# Mutations at the interface of a nanobody and a Succinimonas Hpt domain-containing protein

Target, a Succinimonas Hpt domain-containing protein (possibly one domain of it): MIIDMSILRAMVRDVGIEMFPGIRDVYVQEATETIERIQKALSSGDYQTLARDIHTQKSVLGTYGAAAALEQALSLDRKCKAGVAIGEMEAEIRQFIGTLLETRDAVSGLTAEDLKEF

Starting nanobody: QVQLVESGGGLVQAGGSLRLSCAASGRTSSISGMGWFRQAQGKEREFVATIFFVNGNTYYTNSVKGRFTISRDDATNTVYLQMNSLKPEDTAIYYCAAFRLRYDSDSYQFTAYYYWGQGTQVTVSS

Here is the predicted structure of the unmutated complex.
Amino acid sequence: MIIDMSILRAMVRDVGIEMFPGIRDVYVQEATETIERIQKALSSGDYQTLARDIHTQKSVLGTYGAAAALEQALSLDRKCKAGVAIGEMEAEIRQFIGTLLETRDAVSGLTAEDLKEF
Amino acid sequence: QVQLVESGGGLVQAGGSLRLSCAASGRTSSISGMGWFRQAQGKEREFVATIFFVNGNTYYTNSVKGRFTISRDDATNTVYLQMNSLKPEDTAIYYCAAFRLRYDSDSYQFTAYYYWGQGTQVTVSS
Repeated sequence: MIIDMSILRAMVRDVGIEMFPGIRDVYVQEATETIERIQKALSSGDYQTLARDIHTQKSVLGTYGAAAALEQALSLDRKCKAGVAIGEMEAEIRQFIGTLLETRDAVSGLTAEDLKEF
Repeated sequence: QVQLVESGGGLVQAGGSLRLSCAASGRTSSISGMGWFRQAQGKEREFVATIFFVNGNTYYTNSVKGRFTISRDDATNTVYLQMNSLKPEDTAIYYCAAFRLRYDSDSYQFTAYYYWGQGTQVTVSS
């Protein structure tokens, strides 16, 4: 499940459905920048920045109902806290990057009409 | 702690144009964007247009697309609504709004907090 639509519908109920296109577009922009930061940090060995970015993604992904990406972020964050070296998690991080890209593309395709079913 | 001052309303013939202004003052650093809502007599307040400050993107209700343009002067936190090709059904009190989006990491929720102006009357005669 890339997107849990029930979570998005709850968000627009709180903030107003007319706000969704703007909030969606801000998320898409921020996700693109975050993915680029994570890719750069991984390739340059900046593991402190990488761990911080993974940790902060949990709340953002939870807010947008990004269930698959959230599960991966939670797993990676737990391993970081348990002392697993980030460099040993490179394959899992690359999978996470792929899931983030898929999530961004899915959110980018949503309209306020897709959320009106209540 | 945000004050909104609206101006530019008035009476105009159908097909005419008006430009509304809204200046925000006070604690403006936390404002995520500004917009316009309108309320016709006997109707609920409805969304007209917004501009988000982080990316400059603009959004409009369908009935005004192509006729209305929202814009911003970044230096002054002033937004404008250029209203062209006005119709009698555009007659309403137009309210400026400023909104702050708060993200709560504990509840995983965005919430919007709105500040409202006093409104300016726009009347479009046939």

The site lay on the target's helices, where hydrophobic M11, V15, M19, I23 and V26 adjoined S59, T63 and Y64, with acidic D14, E18 and D25 nearby. The nanobody approached mainly through CDR2 and CDR3. Residues are numbered sequentially along each chain, not by an antibody scheme.

All structures and binding changes came from computation, not experiment. Each nanobody mutant was compared with the parent sequence, the best design up to that point.

## 1. F110L

F110L in CDR3 was expected to help binding. Phenylalanine had touched target M11, I23, T63 and Y64; leucine kept M11 and I23, left T63 and Y64, and reached V15. The smaller, branched side chain probably fitted this aliphatic patch better. The mutant became the parent sequence.

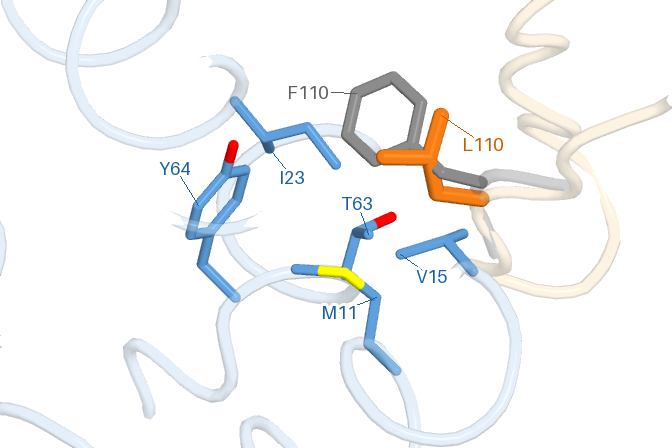
F110L, with the old side chain in gray, the new one in orange and target M11, V15, I23, T63 and Y64 in blue. Dashes in these pictures mark polar contacts in a single prediction; a bond that most other predictions lack is treated as absent in the text.

## 2. N57S, F99V, Y108F

The mutant combining N57S in CDR2 with F99V and Y108F in CDR3 scored far below the parent sequence. S57 gained hydrogen bonds to target R24 and D25, and V99 still met M19. However, F108 lost target G62 and the backbone hydrogen bond to T63, while binder Y59 lost its bond to D25. No single mutation could be blamed.

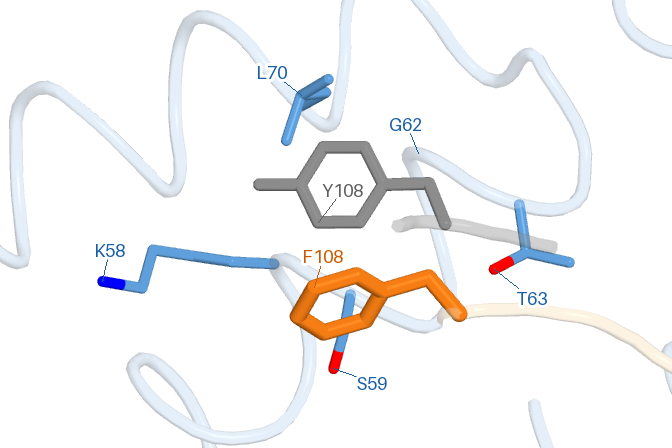
Y108F beside target K58, S59, G62, T63 and L70.

## 3. T50E

T50E in CDR2 was predicted to be damaging. Threonine had only grazed target M19, and glutamate grazed both E18 and M19. A negative charge between an acidic residue and a hydrophobic one was probably unfavorable.

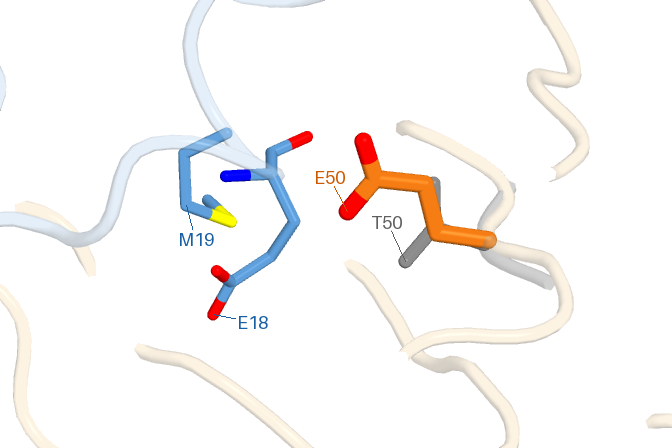
T50E beside target E18 and M19.

## 4. Q109R, A112L, Y113R

Together, Q109R, A112L and Y113R in CDR3 were predicted to be advantageous. Where glutamine had merely brushed target T63, R109 formed a salt bridge with D14. L112 extended alanine's contact with target V15 to M19, and position 113 made no lasting contact before or after. Charge pairing and fuller hydrophobic coverage were both plausible contributors. All three mutations were carried forward.

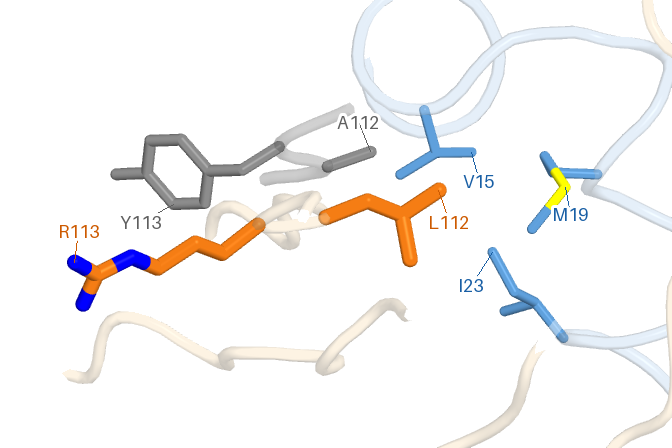
A112L and Y113R, with target V15, M19 and I23.

## 5. N55S, F99W, R109S

N55S in CDR2, with F99W and R109S in CDR3, was expected to hurt badly. The mutant could not be placed reliably on the target, so its contacts were unknown. Serine could not replace R109's salt bridge to target D14, and tryptophan may have been too bulky beside M19.

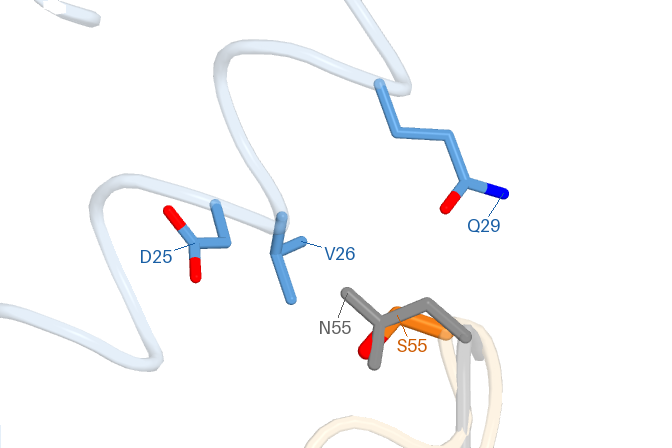
N55S laid onto the parent's pose, near target D25, V26 and Q29.

## 6. Y103F, R109Y, L110G

With Y103F, R109Y and L110G in CDR3, the nanobody was expected to be a much weaker binder. F103 kept target T63 but lost V60 and Y64. Y109 exchanged the D14 salt bridge for contact with target I7, and glycine, having no side chain, left M11, V15 and I23. Any of these losses could have contributed.

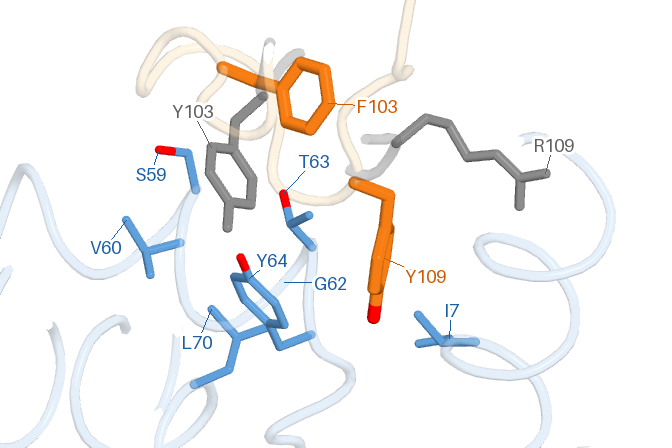
Y103F and R109Y, with target I7, S59, V60, T63 and Y64.

## 7. V54I, S105D, R113Y

V54I in CDR2, with S105D and R113Y in CDR3, was predicted to be tolerated, with no clear change. I54 kept target V26 and added E30, D105 turned a glancing contact with S59 into a hydrogen bond, and position 113 still made no stable contact. The added contacts brought no net benefit, and the parent sequence was retained.

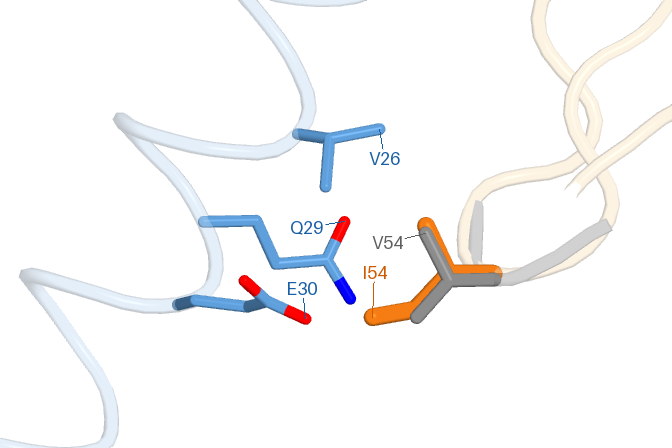
V54I beside target V26, Q29 and E30.

## 8. Y108F

On its own, Y108F in CDR3 scored level with the parent sequence. Phenylalanine kept target S59, G62 and L70, adding K58 and a backbone hydrogen bond to T63. The hydroxyl thus seemed dispensable, making this mutation a less likely cause of the drop in mutant 2. Tyrosine was kept.

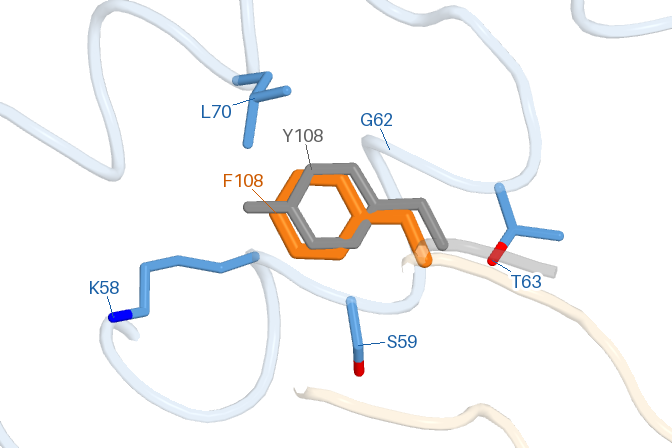
Y108F with target K58, S59, G62, T63 and L70.

## 9. F52Y, N55Q, L110V

F52Y and N55Q in CDR2, with L110V in CDR3, were predicted to be severely damaging. No dependable binding geometry emerged. Binder F52 had lain against target M19, G22, I23 and V26, perhaps a poor setting for a hydroxyl, and valine may have been too short to replace L110.

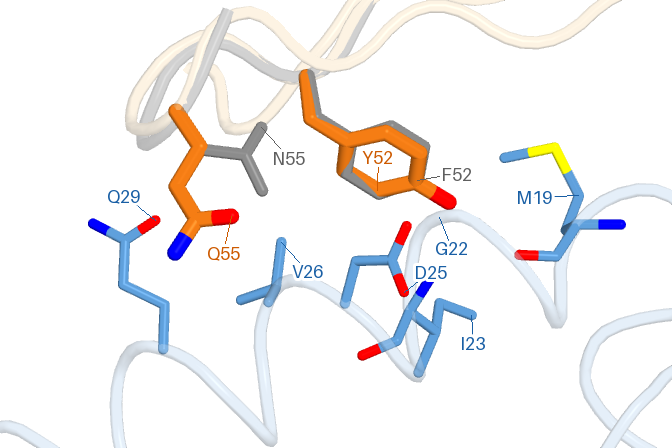
F52Y and N55Q laid onto the parent's pose, near target M19, G22, I23, D25, V26 and Q29.

## 10. N55D, L110I, Y114D

The mutant carrying N55D in CDR2 and L110I and Y114D in CDR3 scored far below the parent sequence. Its placement was uncertain. In the parent, N55 lay near target D25 and Y114 near M19, so the new aspartates may have met repulsion or hydrophobic surroundings. The effect of isoleucine could not be separated from theirs.

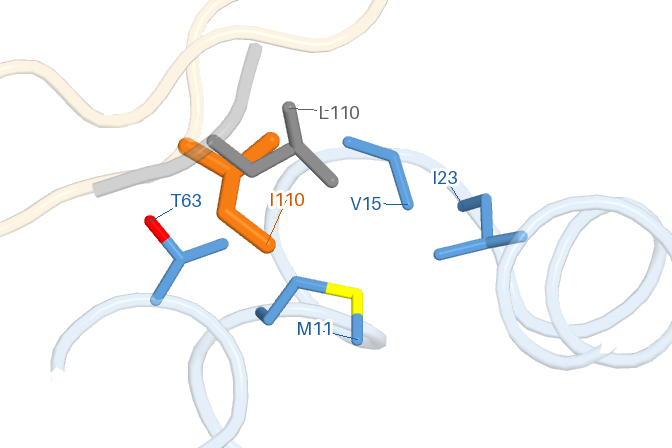
L110I with target M11, V15, I23 and T63.

## 11. F99R, L110F, T111Q

F99R, L110F and T111Q in CDR3 were expected to hurt greatly. The nanobody bound differently in the model: R99 left target M19, and F110 moved to a patch including I7, G62 and L70. Position 111 made no lasting contact in either design. Because F110 had been compatible with the original site, the charge at 99 was a plausible cause of the shift.

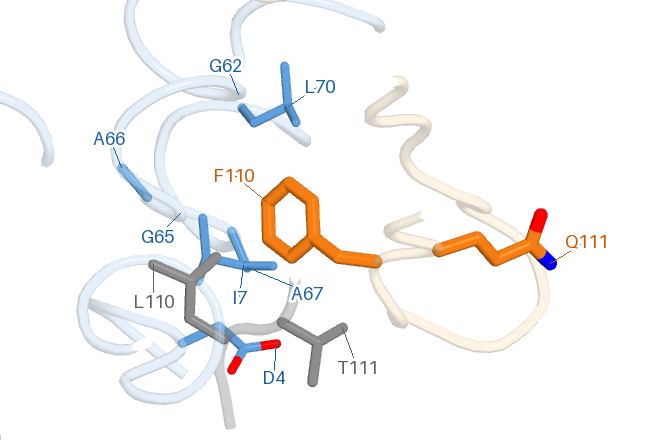
L110F and T111Q, with the old binder laid onto the new pose near target D4, I7, G62, G65, A67 and L70.

## 12. F52L, N55Y, L110F

F52L and N55Y in CDR2, with L110F in CDR3, gave what was expected to be a far weaker binder. No arrangement on the target was convincing. The mutations removed the ring lying over target G22 and I23, added bulk near D25 and undid the first improvement, with unknown individual effects.

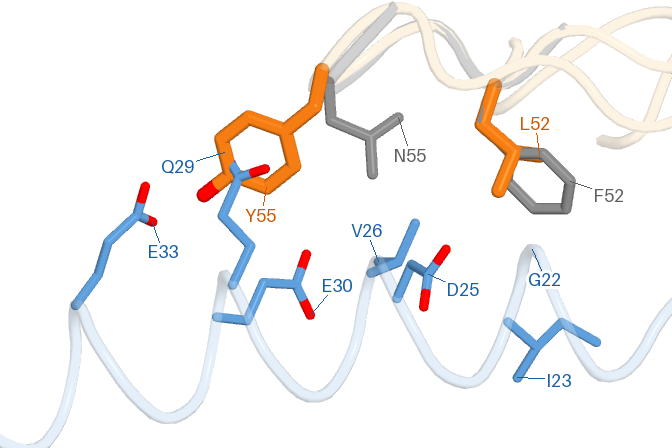
N55Y and F52L laid onto the parent's pose, near target G22, I23, D25, V26 and Q29.

## 13. F52Q, Y103R, L110Y

F52Q in CDR2, with Y103R and L110Y in CDR3, was predicted to be highly damaging. The modelled complex was too uncertain to interpret. Each mutation put a more polar group where the parent had touched hydrophobic target residues, including I23 and V60, which may explain the result.

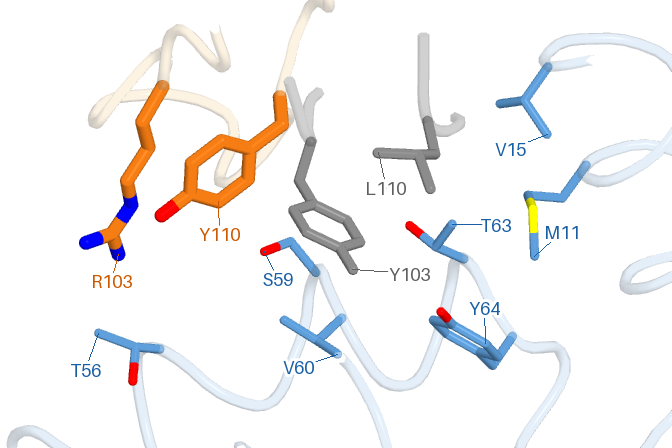
L110Y and Y103R laid onto the parent's pose, near target M11, V15, V60, T63 and Y64.

## 14. F53W, V54A, R100P

The mutant with F53W and V54A in CDR2 and R100P in CDR3 scored above the parent sequence. A54 kept valine's contact with target V26 and gained a backbone hydrogen bond to Q29, while binder L101 also reached V26. Positions 53 and 100 made no stable contact before or after, so any contribution was probably indirect, perhaps through loop shape. All three mutations entered the parent sequence.

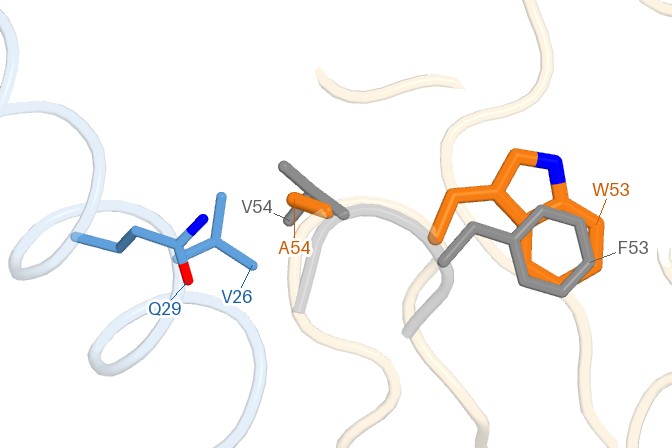
V54A and F53W, with target V26 and Q29.

## 15. Y103H, D104T, L110S

Y103H, D104T and L110S in CDR3 were expected to hurt substantially. H103 touched target T63 and bonded to S59 through backbone, but lost V60 and tyrosine's hydrogen bond to Y64. T104 lost a faint contact with target S59, and S110 left M11, V15 and I23. The salt bridge to D14 also vanished. Smaller, polar side chains apparently could not hold this surface.

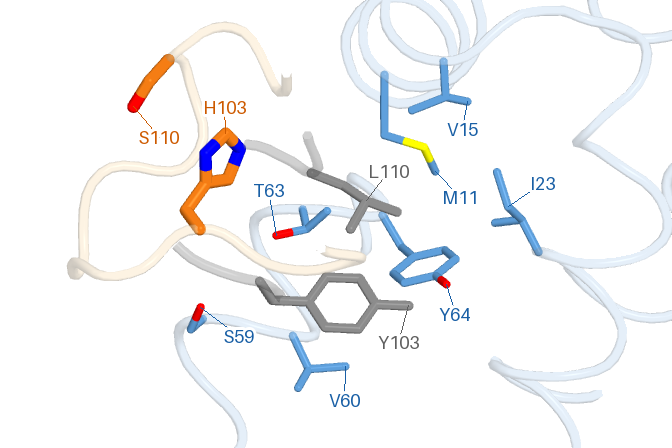
Y103H and L110S, with target M11, V15, I23, V60, T63 and Y64.

## 16. W53F, R109Q, L112A

Reverting W53F in CDR2 and R109Q and L112A in CDR3 was predicted to be very damaging. Q109 lost the salt bridge to target D14, and A112 only skimmed V15 where leucine had covered V15, M19 and I23. Position 53 still had no lasting contact. This supported the reading of mutant 4 without separating the mutations.

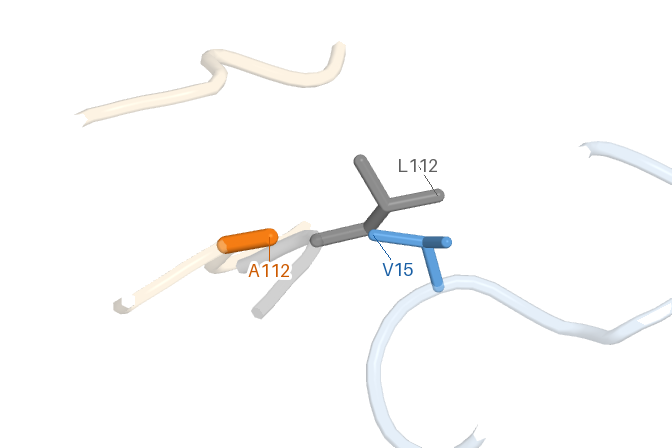
L112A, with the old binder laid onto the new pose near target V15.

## 17. Y103K

Y103K alone, in CDR3, scored far below the parent sequence. Tyrosine had rested against target S59, V60, T63 and Y64 and hydrogen-bonded to Y64, whereas lysine made no lasting contact. Binder R109 also lost target D14, and L110 lost M11. The tyrosine therefore appeared to anchor the loop in a way that a flexible, charged side chain could not.

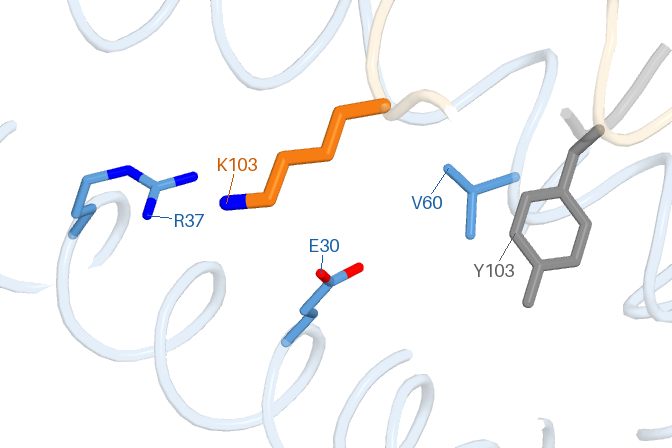
Y103K, with the old binder laid onto the new pose near target E30, R37 and V60.

## The final design and what the predictions favored

Mutant 14 was the best design, carrying F53W, V54A, R100P, Q109R, F110L, A112L and Y113R. It was expected to be a much stronger binder than the starting nanobody, and its interface was modelled with confidence.

Final sequence: QVQLVESGGGLVQAGGSLRLSCAASGRTSSISGMGWFRQAQGKEREFVATIFWANGNTYYTNSVKGRFTISRDDATNTVYLQMNSLKPEDTAIYYCAAFPLRYDSDSYRLTLRYYWGQGTQVTVSS

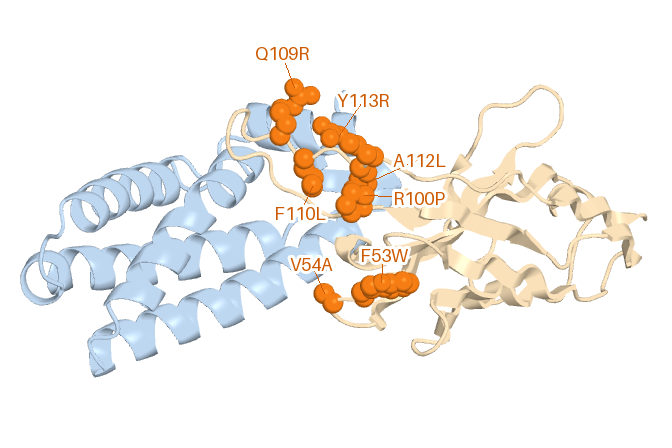
The final complex, with the target in pale blue, the binder in pale orange and side chains that differ from the start as orange spheres.

The predictions favored hydrophobic coverage of target M11, V15, M19, I23 and V26, supplied by binder F52, F99, L101, L110 and L112. On the neighboring surface, they favored tyrosine at binder position 103, against target V60, T63 and Y64, and accepted either tyrosine or phenylalanine at 108. The acidic rim was met by polar partners: binder R109 with target D14, T61 with E18, and Y59 with D25. Alanine sufficed at binder position 54.

The clearest changes to avoid were glutamate at binder position 50 and lysine at 103, and leucine was preferred to phenylalanine at 110. Replacing F52, N55 or F99, removing R109's charge, or shrinking L110 or L112 also accompanied large predicted losses, although only in combination with other mutations.